# Interface swaps in a nanobody against an avian lectin

The target was a beta-galactoside-binding lectin from birds.

Target sequence: MSCQGPVCTNLGLKPGQRLTVKGIIAPNAKSFVMNLGKDSTHLGLHFNPRFDAHGDVNLIVCNSKKMEEWGTEQRETVFPFQKGAPIEITFSINPSDLTVHLPGHQFSFPNRLGLSVFDYFDTHGDFTLRSVSWE

Starting nanobody, numbered sequentially: QVQLQESGGGLVQAGGSLRLSCAASRSTSYFYSINWYRQPPGMQRELVATISSGGTANYADSVKGRFTISRDRARNTVYLQMNSLKPEDTGVYYCNAEADYLSDSDDNGYWGQGTQVTVSS

Backbone model:
Amino acid sequence: MSCQGPVCTNLGLKPGQRLTVKGIIAPNAKSFVMNLGKDSTHLGLHFNPRFDAHGDVNLIVCNSKKMEEWGTEQRETVFPFQKGAPIEITFSINPSDLTVHLPGHQFSFPNRLGLSVFDYFDTHGDFTLRSVSWE
Amino acid sequence: QVQLQESGGGLVQAGGSLRLSCAASRSTSYFYSINWYRQPPGMQRELVATISSGGTANYADSVKGRFTISRDRARNTVYLQMNSLKPEDTGVYYCNAEADYLSDSDDNGYWGQGTQVTVSS
Repeated sequence: MSCQGPVCTNLGLKPGQRLTVKGIIAPNAKSFVMNLGKDSTHLGLHFNPRFDAHGDVNLIVCNSKKMEEWGTEQRETVFPFQKGAPIEITFSINPSDLTVHLPGHQFSFPNRLGLSVFDYFDTHGDFTLRSVSWE
Repeated sequence: QVQLQESGGGLVQAGGSLRLSCAASRSTSYFYSINWYRQPPGMQRELVATISSGGTANYADSVKGRFTISRDRARNTVYLQMNSLKPEDTGVYYCNAEADYLSDSDDNGYWGQGTQVTVSS
């Protein structure tokens, strides 16, 4: 298990475990990304809050990626983020889905790839990572 | 190697219609987004329309209600239907495809060669 900057590998996350990500949203943020999966080409969850990106305003876009191909988007309209603010996001691993925990809100995303272990995490975009922890 | 080929440009009178095509050498599901840009004479390129991997379309305000972006997954092709054309729609139209979730950038992804659209008054 190792994390180098915004990328963590060999996490070994299994059902019943959770990953907690803390950091700061940039003051002029347009969007940011958190990915959780097997590796960079097999993402069980692509989590993309969009303040103003790809023609979307204040919208969370989630998807999966399998063998370099993107799946069907799941779009969430509750948007509990503020530019420039600190944020804590927790991803709970369940047998058939993941639960994304946000301030005052949560939603589920199906485990489309059928992953039994989540080894890979990364973050990109207008987000400064402060810590990653798991239990 | 990804290749994009635009077609369907031409000369049309104001009020007319054109349909542009962008044929991709890979499945459209490979790309995070597929976009149409245009470059008016003497101006910078501007985003016209985008279609996400999930099929959601977004448009520049100047073309809303007149242009429609769509895709044919079986043919690896994205279309831009342009109706009620105006002289200010004149320019070179470019197809752009991004395989990654990076923010919109003029230098990201793959670009086609462009197709000329000229709208006469």

All structures and binding changes described here are computational predictions rather than experimental observations.

## CDR3 and CDR1 near target W70 and H46

With A99F in CDR3, the binder was expected to bind less tightly than the starting design. Binder A99 had only grazed target W70, and the variant could not be placed reliably on the target. A rigid ring may be hard to accommodate here.

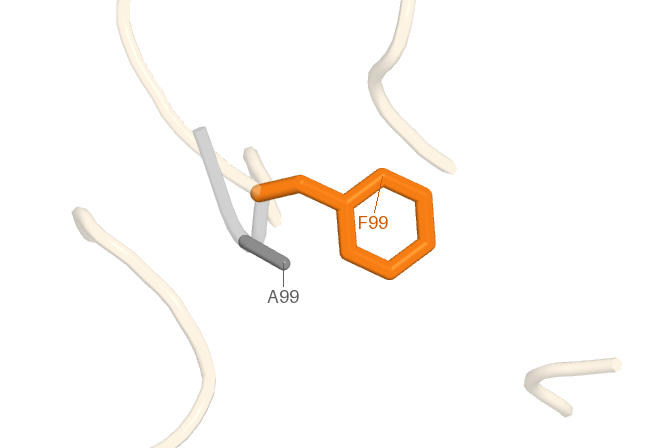
The A99F site, with no target residue close enough to draw; close-ups show old side chains in gray, new ones in orange and target residues in blue. Throughout, dashed lines are the polar contacts of just the one model drawn; some don't hold up in repeat predictions, and the text doesn't count them.

For Y101K in CDR3, the predicted result was parity with the current lead, still the starting design. Binder Y101 had packed against target V33, H46, W70 and H124 and hydrogen-bonded to N35 and H124. Lysine lay against target V33, H46, N48 and H54, bonding to H54 and, through backbone, to H124. Binder N58 also met target H54. The new contacts apparently offset those lost.

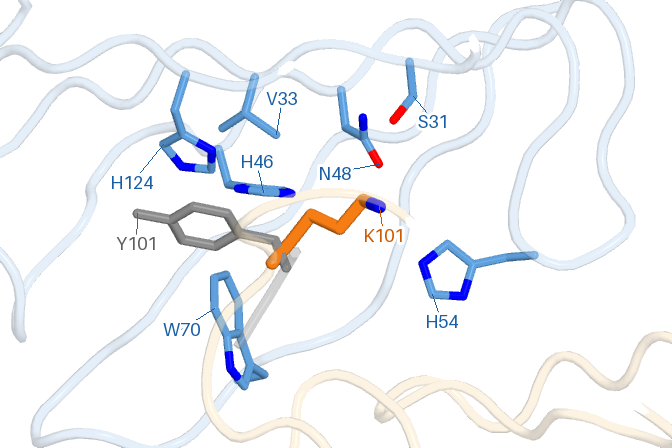
Y101K with target S31, V33, H46, N48, H54, W70 and H124.

The F31I variant, altered in CDR1, was modelled as a far weaker binder than the current lead. Binder F31 made only marginal contact with target W70, yet the swap left no trustworthy binding pose. Contacts do not explain this, although the ring may support the loop's shape.

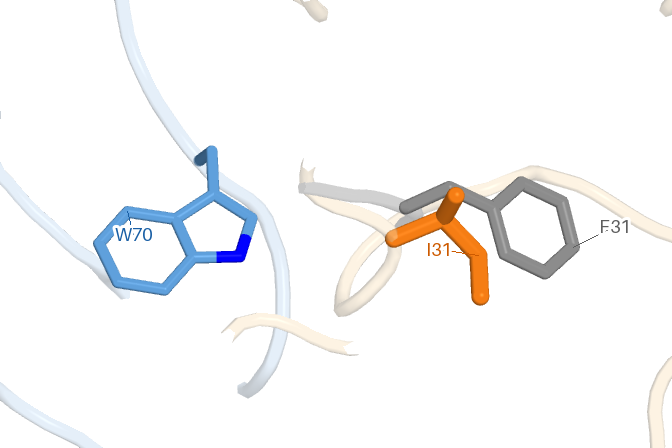
F31I, laid onto the earlier design's pose, with target W70.

With Y101N in place, predicted binding was stronger than for the current lead. Asparagine gave up the tyrosine's packing on target V33, W70 and H124 but stayed against H46. It hydrogen-bonded to target H46, N48 and H54, with a backbone bond to H124. A compact amide, able to donate and accept hydrogen bonds, seemed to suit this polar cluster. The variant became the current lead.

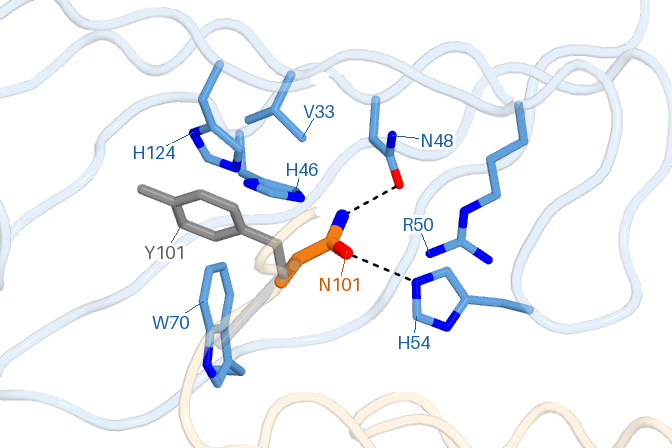
Y101N with target V33, H46, N48, R50, H54, W70 and H124.

## CDR2 and CDR3 from target R75 to H124

Comparing T56H/A99K with the current lead, the predicted advantage went to the variant. In CDR2, binder T56 had hydrogen-bonded to target E73 and rested on R75, whereas histidine both rested on and bonded to R75. Binder K99 kept the alanine's backbone bond to target W70 and formed a salt bridge with E68, while binder R26 lost its own bridge to that residue. Binder S53 gained a bond to the target G71 backbone. This design could not separate the two swaps, and both were carried forward.

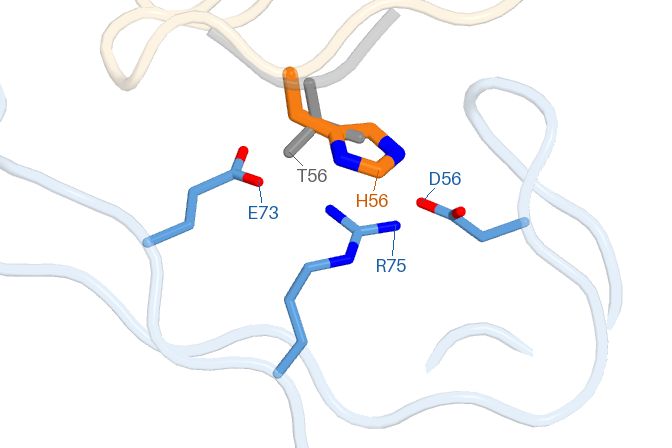
T56H with target D56, E73 and R75.

Introduced together in CDR3, E98D/N101Y lowered the computed affinity. Binder E98 had brushed target H54, while aspartate held no lasting contact. The restored tyrosine regained its original contacts but forfeited the asparagine's bonds to target N48 and H54. Binder K99 lost its links to target E68 and W70, and binder S53 its bond to G71. The loss was consistent with the earlier preference for N101, but neither swap was isolated here.

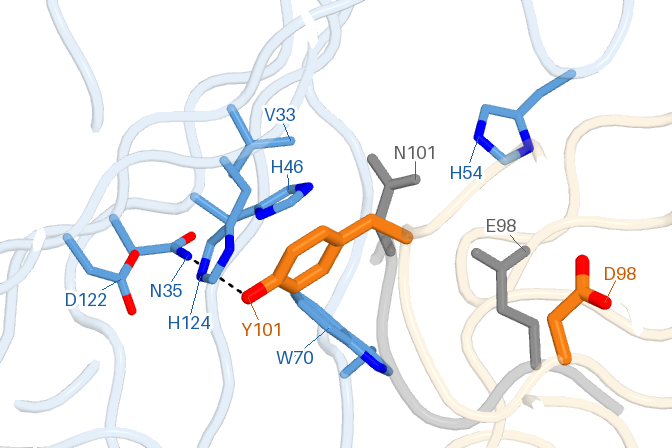
E98D/N101Y with target V33, N35, H46, H54, W70, D122 and H124.

With S53M/N101H, the binder was expected to bind far less tightly than the current lead. In CDR2, methionine stayed against target W70 but lacked the serine's hydrogen bonds to N63 and the G71 backbone. Binder H101 bonded to target S31 and H54 and packed on V33 and H54, leaving H46, N48 and H124. Either set of lost contacts could have contributed.

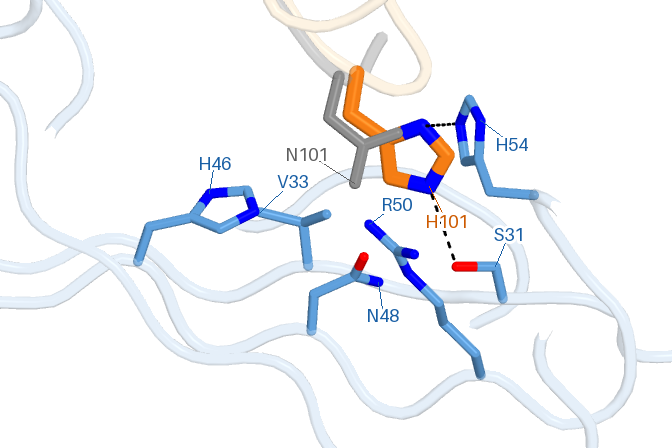
N101H with target S31, V33, H46, N48, R50 and H54.

For L102Y in CDR3, the calculation gave about the same binding as the current lead. Both side chains lay against target H124, and the tyrosine hydroxyl found no partner, suggesting that either bulky residue sufficed. Leucine was retained.

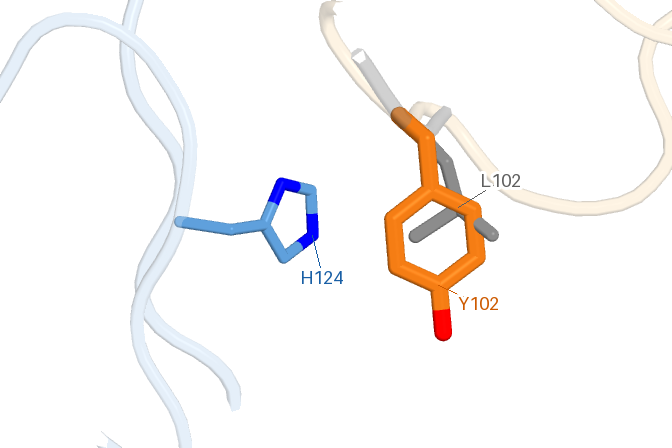
L102Y with target H124.

## CDR1 and CDR2 along the target's loops

The F31R variant, built from the current lead, was predicted to be much the weaker binder. As with isoleucine, removing a phenylalanine that scarcely reached target W70 left no dependable pose. That both a hydrophobic and a charged replacement did so pointed to a structural role for the ring.

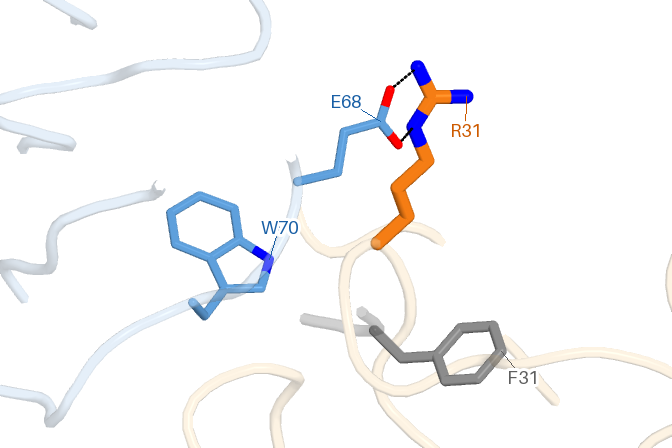
F31R with target E68 and W70.

With S52R in CDR2, modelled binding was far weaker than for the current lead. Binder S52 had hydrogen-bonded to target E73. Arginine formed salt bridges with target D56 and E73 and bonded to the H54 backbone, but brought its positive charge close to target R50 and R75. Binder N58 gained a bond to the target G55 backbone, while binder Y32 lost contact with H46 and N48. Repulsion and disturbance of the tyrosine probably outweighed the additions.

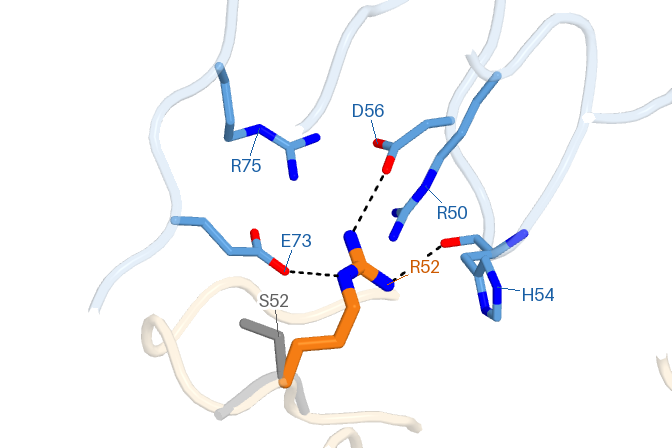
S52R with target R50, H54, D56, E73 and R75.

Between Y32N in CDR1 and the current lead, the prediction favored the lead. Binder Y32 had packed against target H46, H54 and W70 and hydrogen-bonded to H46, N48 and R50. Asparagine kept only the W70 contact, presumably being too short to reach the rest. Binder E98 gained a bond to target H54, but binder N101 lost both its bond there and its packing on H46.

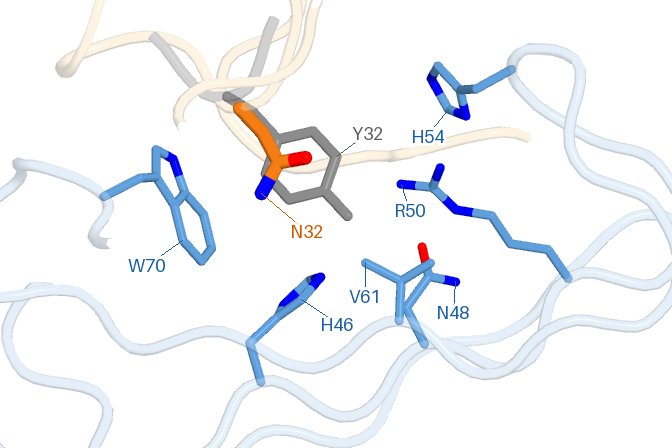
Y32N with target H46, N48, R50, H54, V61 and W70.

The CDR2 pair S53T/N58Q reduced the predicted affinity. Threonine still met target W70 but, despite its hydroxyl, lost the bonds to N63 and G71. Binder Q58 stayed against target G55 and exchanged a bond to the H54 backbone for one to D56. The effects of the two swaps could not be separated.

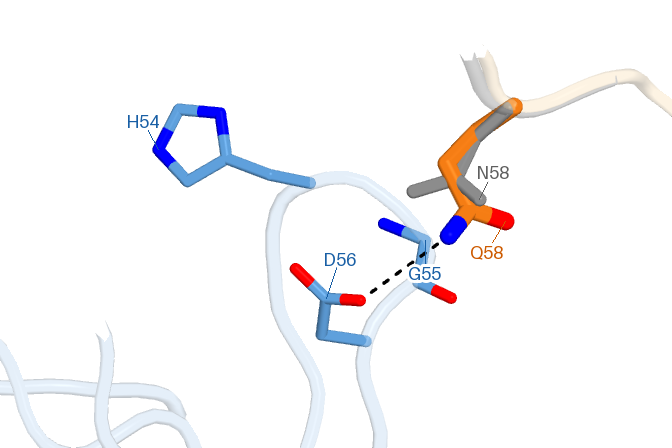
N58Q with target H54, G55 and D56.

With S29N in CDR1, the binder was expected to bind about as tightly as the current lead. The main-chain hydrogen bond to target W70 persisted, as befits a contact that needs no particular side chain. Added packing on target E69 brought no evident benefit, and serine was kept.

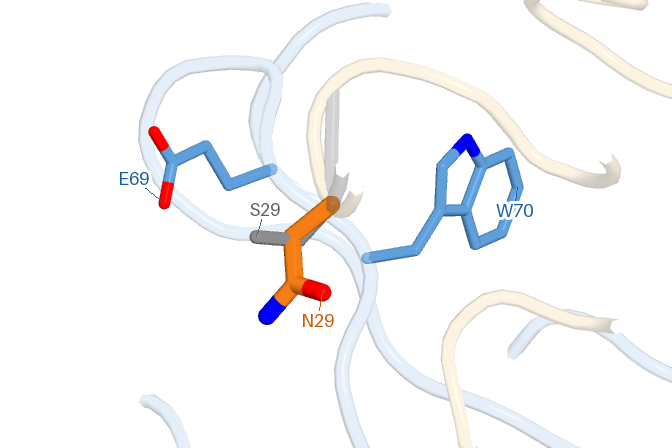
S29N with target E69 and W70.

## CDR3 beside target E68 and H54

For K99S, the computed result was a loss relative to the current lead. Serine preserved the backbone bond to target W70 but could not bridge to E68, and a new bond from binder N58 to the target G55 backbone did not compensate. This suggested that a flexible, positive side chain was useful near the acidic loop.

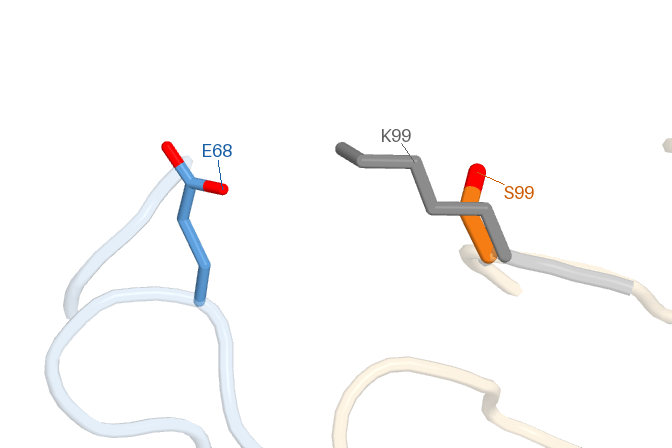
K99S with target E68.

The E98D variant, this time without a second swap, was predicted to be the stronger binder and became the current lead. Both acids only skimmed target H54, and binder S52 gained packing on target E73, so the contacts offered little explanation. The result implicated N101Y, or the combination, in the earlier loss with E98D/N101Y.

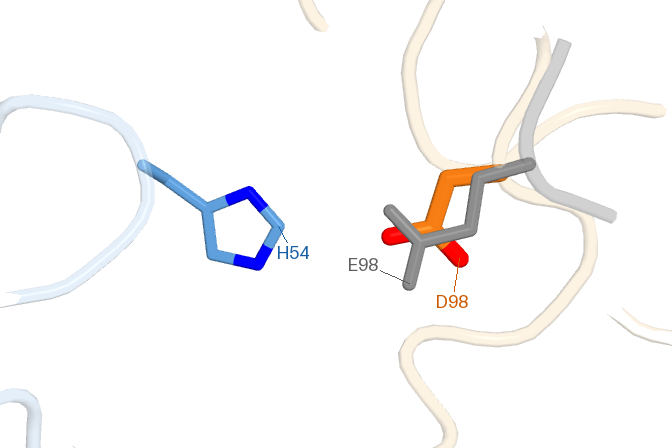
E98D with target H54.

## The interface as a whole

The best design carried T56H/E98D/A99K/Y101N. It was predicted to bind far better than the start, with a confidently modelled interface.

Final sequence: QVQLQESGGGLVQAGGSLRLSCAASRSTSYFYSINWYRQPPGMQRELVATISSGGHANYADSVKGRFTISRDRARNTVYLQMNSLKPEDTGVYYCNADKDNLSDSDDNGYWGQGTQVTVSS

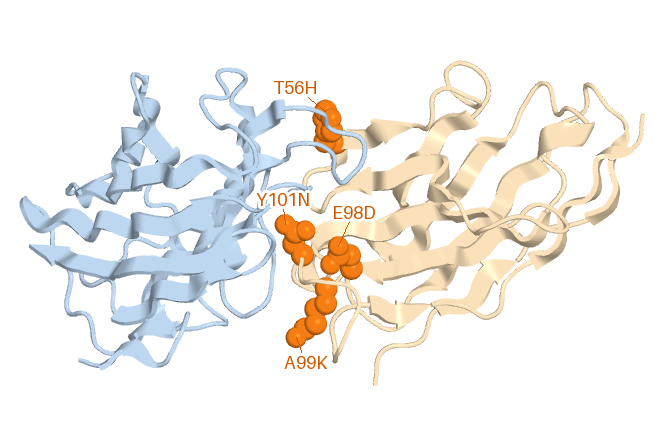
The final complex, with the target in pale blue, the binder in pale orange and side chains that differ from the start as orange spheres.

The predictions favored polar side chains of the right reach against target H46, N48, R50 and H54: a long, aromatic tyrosine at binder position 32 and a compact asparagine at 101. Target W70 was met by binder Y32, S53 and D100 and by backbone bonds at 29 and 99, while D100 also bridged to target K65. In CDR2, the favored set was small serines at 52 and 53, histidine at 56 against target R75, and asparagine at 58 against H54, G55 and D56. Support for S53, H56 and N58 came only from paired swaps.

In CDR3, aspartate was preferred to glutamate at 98 and lysine to serine at 99, although the bridge to target E68 was absent from the final model. Binder positions 29 and 102 each tolerated the one alternative tried. The predictions argued against replacing binder F31, shortening Y32, placing phenylalanine at 99, or putting arginine at 52 near target R50 and R75.